The target was a cytidine/deoxycytidylate deaminase-like protein from Pseudomonadota.

Target sequence: MYKQEFMLKALALSQESVHHKHGQPFGAVVVKEGKVVGEGYNQVISKLDPTAHGEIEAIRDACQKLDTVNLSGCQLYTSCEPCSICVATMYVVGIEAIYYASDLTSCTKHFKPLENTIYENVDTDDLREQVGMRIEERRITSSQHESEEALVIIKNWAEKAALEESN

Starting minibinder sequence: SRKAYQLFKDGKLDEENIQFHARLADRILKHQGSTESPVYKTFFDFLVDRLAYTYGEEYKDNIEELLREFVKELQ

Folding the sequences together gives this model.
Amino acid sequence: MYKQEFMLKALALSQESVHHKHGQPFGAVVVKEGKVVGEGYNQVISKLDPTAHGEIEAIRDACQKLDTVNLSGCQLYTSCEPCSICVATMYVVGIEAIYYASDLTSCTKHFKPLENTIYENVDTDDLREQVGMRIEERRITSSQHESEEALVIIKNWAEKAALEESN
Amino acid sequence: SRKAYQLFKDGKLDEENIQFHARLADRILKHQGSTESPVYKTFFDFLVDRLAYTYGEEYKDNIEELLREFVKELQ
């Protein structure tokens, strides 16, 4: 269930990103059983890490504090509607619900003057379409190489891992 | 007080940012109805900790004092 105090924490974190020039003004918190277990704000610029969105930072923080990559039972509060990178990460860790403040459409309208700068955003509608396509259909060209040897590595790992779990 | 406001003039604290955080605290306070609310107290302490992280732990007491003053002004 939504709790206002967690959204306001995400907003305070989004402001922190601006004051240290860490990145764009986005912040997030991960909540479990009514308690904040992870906090983050955008650090794309300060870390030179294009994945260091507020949501990703909050998820990383929660995983470290809880010593797990399983965040089932957690909710995420974010100052802006998450992009495809953040959504995929939420599914991988098992976040069960999202609460967001601004939407991407409203947010990106204010970014138009930042085109061709270090703050330029990708077209989020285009990104969503590309991610949903088969690999051969995307604008990024692709080709497959050395699949047989790659599969040997995977097979050997899986056999060893399965054996360890059976004991 | 006087030393705390001098920190604004010296560029050690950003007054607009402290006031922004005070408005967030005020939103929680108006919803909770009392400064004795555990939700308010926890949120207020969170703001103080984040601002101290932003500006420096040596300013934590000044930040707390300023936040309390600005929240009172919004009442």
């Amino acid at each position: 269930m939504y709790k206002q105090e967690f959204m306001l924490k995400a907003l305070a974190l989004s402001q922190e990103s601006v004051h240290h020039k860490h990145g764009q003004p986005f912040g997030a918190v991960v909540v479990k059983e009514g308690k904040v277990v992870g906090e983050g704000y955008n650090q794309v610029i300060s870390k030179l890490d294009p994945t260091a969105h507020g949501e990703i930072e909050a998820i990383r923080d929660a995983c470290q504090k809880l010593d797990t990559v399983n965040l089932s039972g957690c909710q995420l509060y974010t100052s802006c509607e998450p992009c495809s990178i953040c959504v995929a990460t939420m599914y991988v860790v098992g976040i069960e619900a999202i609460y967001y403040a601004s939407d991407l459409t409203s947010c990106t309208k204010h970014f138009k003057p930042l085109e061709n700068t270090i703050y330029e955003n990708v077209d989020t509608d285009d990104l969503r379409e590309q991610v949903g396509m088969r690999i051969e259909e995307r604008r990024i060209t692709s080709s497959q190489h050395e699949s047989e040897e790659a599969l040997v590595i995977i097979k050997n790992w899986a056999e060893k891992a399965a054996l360890e779990e059976s004991n | 007080s006087r030393k705390a406001y001098q920190l604004f003039k010296d560029g050690k604290l950003d007054e607009e940012n402290i006031q922004f955080h005070a408005r967030l605290a005020d939103r929680i306070l108006k919803h909770q109805g009392s400064t004795e609310s555990p939700v308010y107290k926890t949120f207020f302490d969170f703001l103080v900790d984040r601002l101290a992280y932003t500006y420096g732990e040596e300013y934590k007491d000044n930040i707390e004092e300023l936040l309390r003053e600005f929240v009172k002004e919004l009442q």

All structures and binding changes reported here were predicted computationally, not observed in experiments.

## Design 1: Leu47→Arg

In predicted binding, the Leu47→Arg variant underperformed the starting sequence. Leu47, on binder helix 3, had only grazed target Ala12, yet arginine left no reliable binding pose. A long, charged side chain probably fitted poorly beside this largely nonpolar patch.

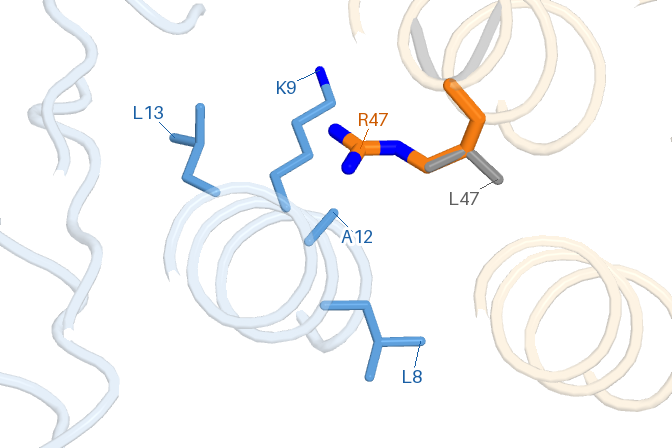
Leu47→Arg laid onto the parent's pose, with the old side chain gray, the new one orange and target Leu8, Lys9, Ala12 and Leu13 blue. The close-ups each come from a single predicted structure, whose polar contacts are dashed; some don't hold up in repeat predictions, and the text doesn't count them.

## Design 2: Phe43→Ala

Phe43→Ala weakened modelled binding. In the parent sequence, Phe43 on helix 3 rested against target Leu8 and Lys9. The alanine variant could not be placed with confidence, plausibly because a methyl group could not fill the space left by the ring.

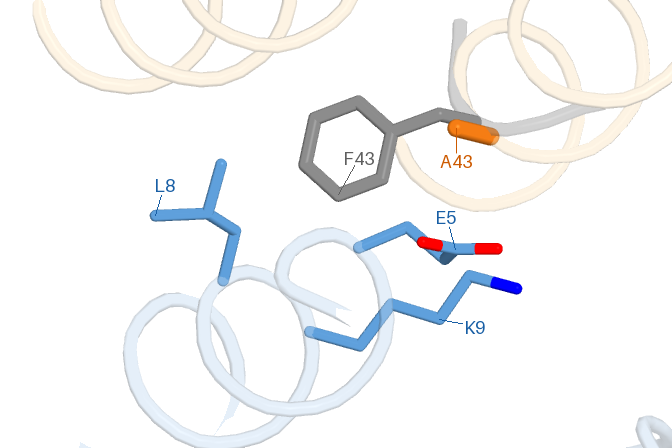
Phe43→Ala beside target Glu5, Leu8 and Lys9.

## Design 3: Phe43→Trp

Computed binding by the Phe43→Trp variant trailed that of the parent sequence. Phenylalanine's packing against target Leu8 and Lys9 gave way to an uncertain pose. Taken with the alanine result, this suggested a site suited to phenylalanine's size and shape.

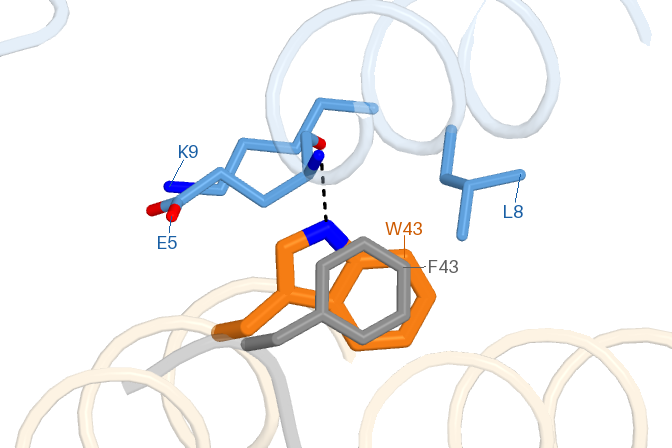
Phe43→Trp beside target Glu5, Leu8 and Lys9.

## Design 4: Thr54→Lys

Thr54→Lys was modelled next, and it appeared to impair binding. Thr54, on helix 3, had lain against target His19 and His20, with a backbone hydrogen bond to His20. Lysine gave no dependable pose, perhaps because its length and charge suited the histidines poorly.

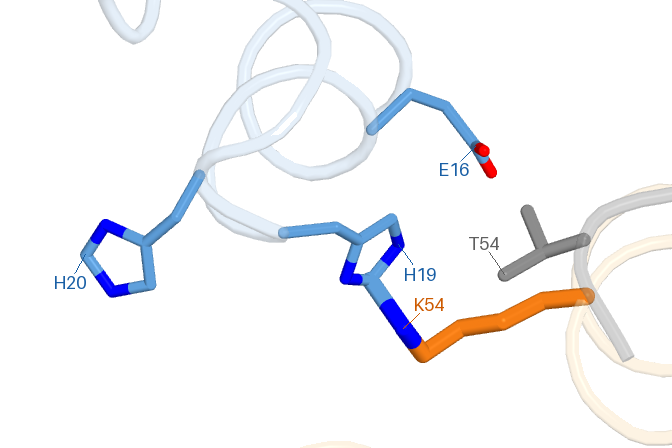
Thr54→Lys near target Glu16, His19 and His20.

## Design 5: Asp14→Leu

The Asp14→Leu variant's predicted binding paralleled that of the parent sequence. Either residue in this binder loop only brushed target His19. Elsewhere, target Glu16 lost its salt bridge with binder Arg50 but gained hydrogen bonds with binder Asn17 and His21, plus packing from His21. These changes may have cancelled out, and Asp14 stayed.

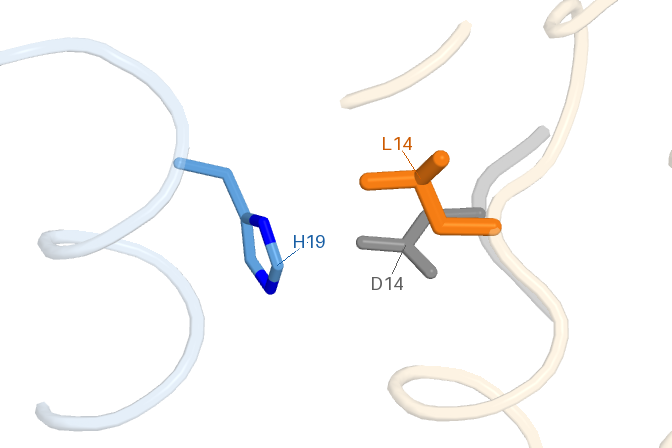
Asp14→Leu near target His19.

## Design 6: Leu24→Gly

Leu24→Gly weakened predicted binding. Leu24, on binder helix 2, had covered target Ala12, and without it no convincing complex emerged. Glycine removed the nonpolar side chain and may also have loosened the helix.

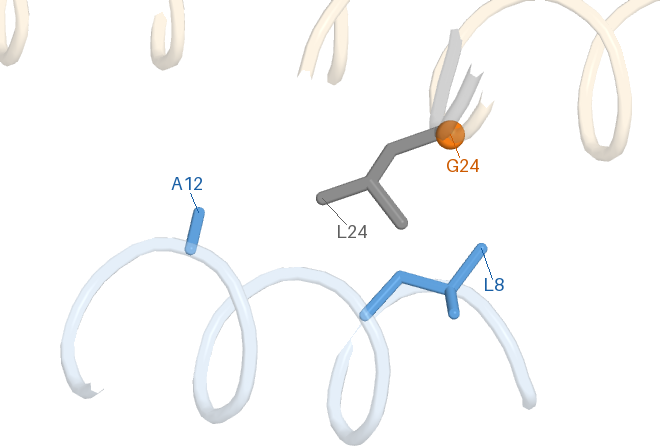
Leu24→Gly laid onto the parent's pose, with target Leu8 and Ala12.

## Design 7: Ile28→Leu

Predicted binding by the Ile28→Leu variant far surpassed that of the parent sequence. Ile28, on helix 2, had contacted target Gln4, Glu5 and Leu8; leucine kept Glu5 and Leu8. Binder His31 now met target Gln4 and binder Leu24 reached target Leu11, while binder Arg27 left target Leu8. Leucine branches farther from the backbone and favors helices, which may have let helix 2 settle better against the target. The mutation was carried forward.

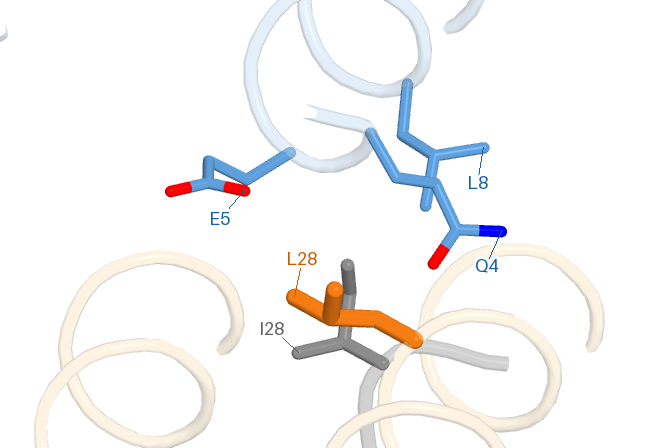
Ile28→Leu beside target Gln4, Glu5 and Leu8.

## Design 8: Tyr53→His

When modelled, Tyr53→His appeared to leave binding unaffected. On helix 3, both rings made only glancing contact with target Glu16, so there was probably little to gain or lose. Tyr53 was retained.

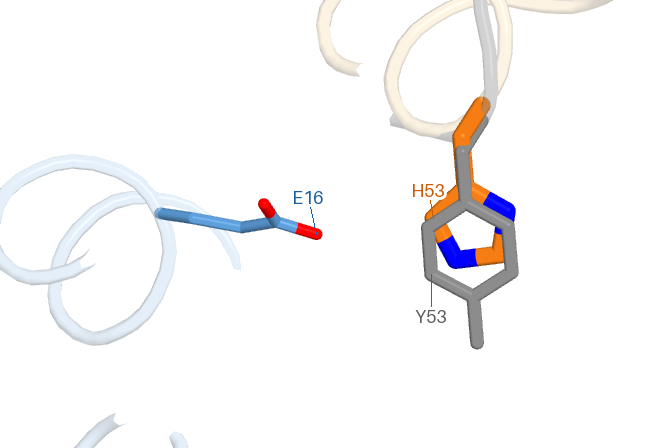
Tyr53→His near target Glu16.

## Design 9: Leu28→Arg

In computed binding, the Leu28→Arg variant greatly underperformed the parent sequence. Leu28 had nestled against target Glu5 and Leu8, whereas arginine yielded no trustworthy pose. Any attraction to Glu5 was presumably outweighed by crowding a charged group against Leu8.

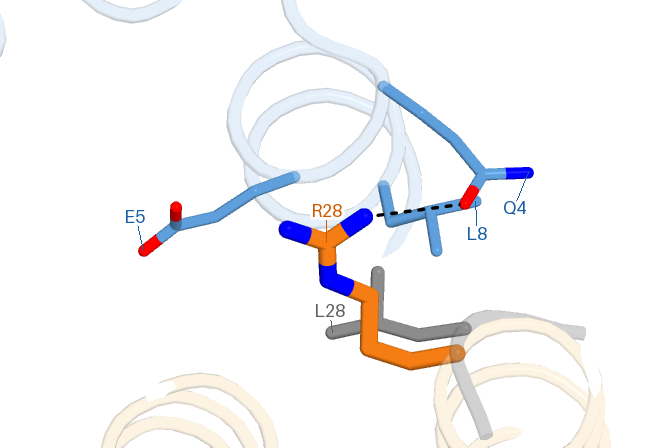
Leu28→Arg beside target Gln4, Glu5 and Leu8.

## Design 10: Tyr5→Arg

Tyr5→Arg left predicted binding essentially unchanged and was not kept. Neither residue at this position on binder helix 1 made lasting contact with the target.

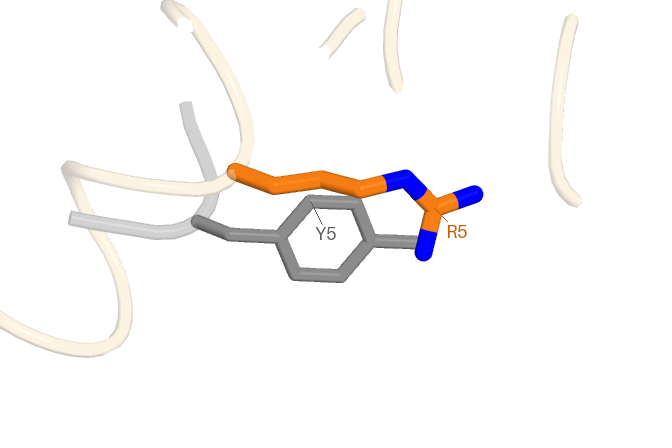
Tyr5→Arg, with no target residue close enough to draw.

## Design 11: Leu24→Phe

Modelled binding by the Leu24→Phe variant trailed far behind that of the parent sequence. Leucine had fitted against target Leu11 and Ala12; with phenylalanine, the binder's placement became uncertain. The rigid ring was probably too bulky where glycine had been too small.

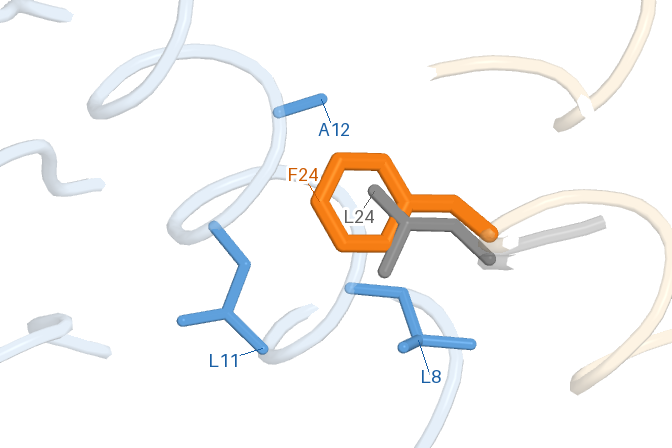
Leu24→Phe beside target Leu8, Leu11 and Ala12.

## Design 12: Leu28→Met

The mutation modelled here was Leu28→Met, and it appeared to impair binding severely. No well-defined pose replaced leucine's fit against target Glu5 and Leu8. Since methionine and isoleucine are also nonpolar and similar in size, leucine's particular shape seemed to matter.

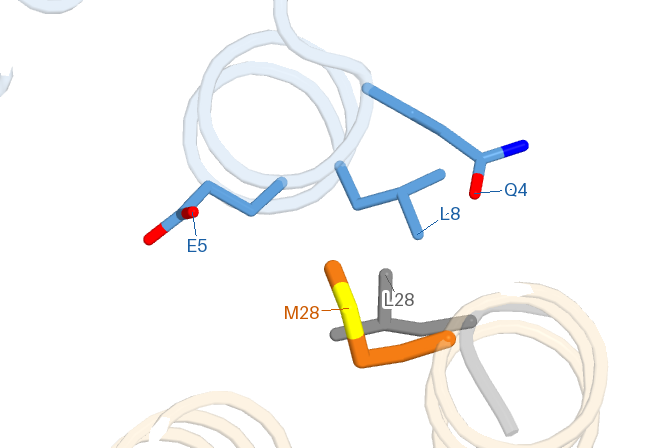
Leu28→Met beside target Gln4, Glu5 and Leu8.

## Design 13: Tyr53→Phe

The Tyr53→Phe variant's computed binding paralleled that of the parent sequence. With or without its hydroxyl, the ring scarcely reached target Glu16, again suggesting a peripheral position. Tyr53 stayed.

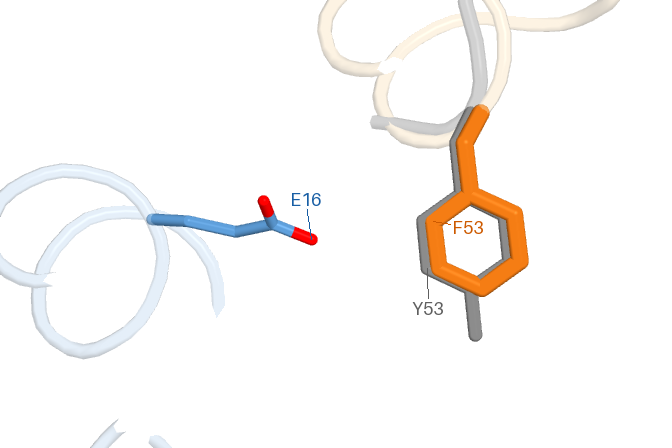
Tyr53→Phe near target Glu16.

## Design 14: Thr54→Glu

Thr54→Glu weakened predicted binding. Threonine had leaned on target His20. Glutamate packed against target Glu16 and His20 and hydrogen-bonded to the histidine, but it also put a negative charge close to Glu16. That repulsion likely outweighed the added contacts.

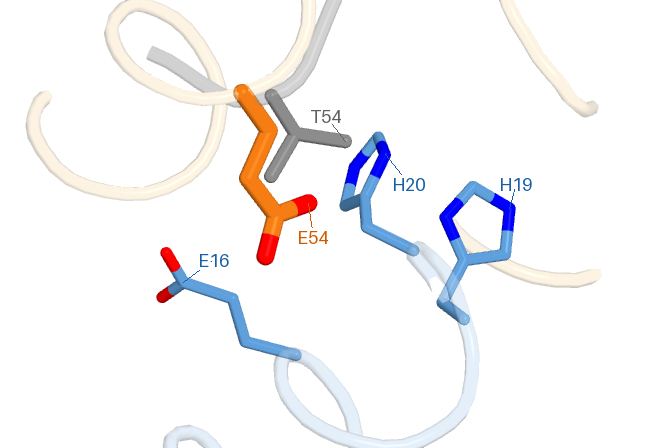
Thr54→Glu near target Glu16, His19 and His20.

## Design 15: Gln32→Glu

Expected binding by the Gln32→Glu variant resembled that of the parent sequence. Neither side chain at this helix 2 position engaged the target consistently, so the new charge apparently had no partner there. Gln32 was retained.

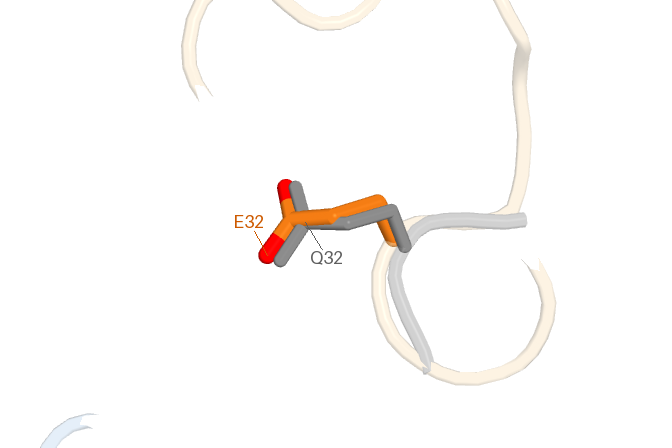
Gln32→Glu, with no target residue near enough to show.

## Design 16: Thr42→Glu

Thr42→Glu was modelled, and it appeared to enhance binding. Thr42, on helix 3, had made no persistent target contact, whereas glutamate formed a salt bridge with target Lys9. Its reach and negative charge seemed to complement a lysine already flanked by binder Phe43 and Phe46. The mutation joined Leu28 in the parent sequence.

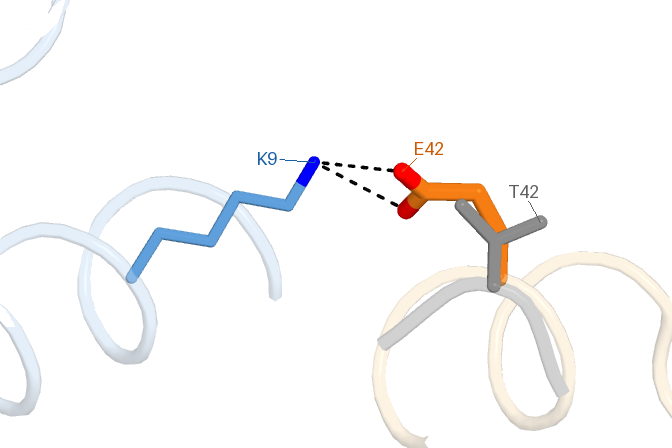
Thr42→Glu beside target Lys9.

## Design 17: Val39→Glu

In predicted binding, the Val39→Glu variant underperformed the parent sequence. Val39, on helix 3, had sat against target Glu5. Glutamate kept that contact but brought like charges together, a probable penalty that new packing between binder Thr54 and target His19 did not offset.

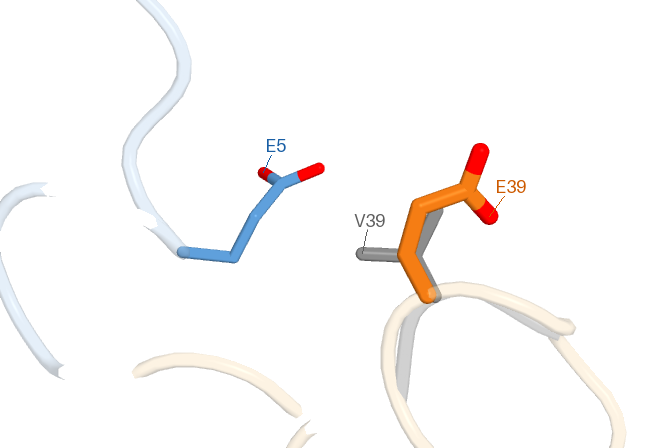
Val39→Glu beside target Glu5.

## Design 18: Thr54→Asn

Thr54→Asn strengthened computed binding. Threonine had packed against target His20 and hydrogen-bonded to it. Asparagine hydrogen-bonded to target Glu16 instead and packed against both residues, while binder Tyr55 gained contact with His20. A compact, neutral amide can donate a hydrogen bond without glutamate's repulsion or lysine's length, which may explain the preference. The mutation was kept.

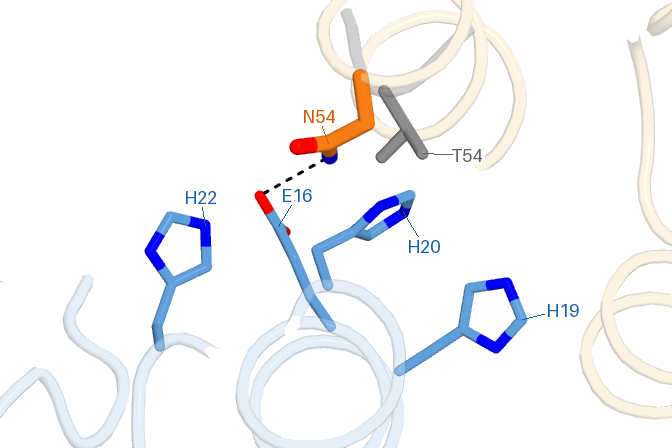
Thr54→Asn near target Glu16, His19, His20 and His22.

## Final sequence and target preferences

The best design combined Ile28→Leu, Thr42→Glu and Thr54→Asn, and was predicted to bind far better than the starting sequence, with a confidently modelled interface.

Final sequence: SRKAYQLFKDGKLDEENIQFHARLADRLLKHQGSTESPVYKEFFDFLVDRLAYNYGEEYKDNIEELLREFVKELQ

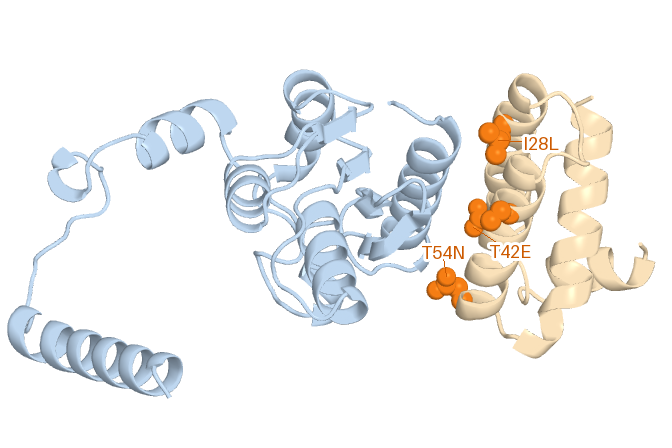
The final complex, with the target pale blue, the binder pale orange and side chains that differ from the start as orange spheres.

The predictions favored a closely fitted nonpolar center on binder helices 2 and 3: leucine at 24 against target Leu11 and Ala12, leucine at 28 against target Glu5 and Leu8, and phenylalanine at 43 against target Leu8 and Lys9. Every alternative tried at these positions fared worse, even nonpolar ones. Binder Phe46 extended this surface to target Leu13 but was never varied.

Around that center, the predictions favored complementary polar groups: glutamate at 42 for target Lys9, and neutral asparagine at 54 for target Glu16, which also paired with binder Arg50. They disfavored glutamate at 39 or 54, next to the target's own glutamates, as well as arginine at 47 and lysine at 54; valine was preferred at 39 and leucine at 47. The mutations tried at binder positions 5, 14, 32 and 53 made little predicted difference.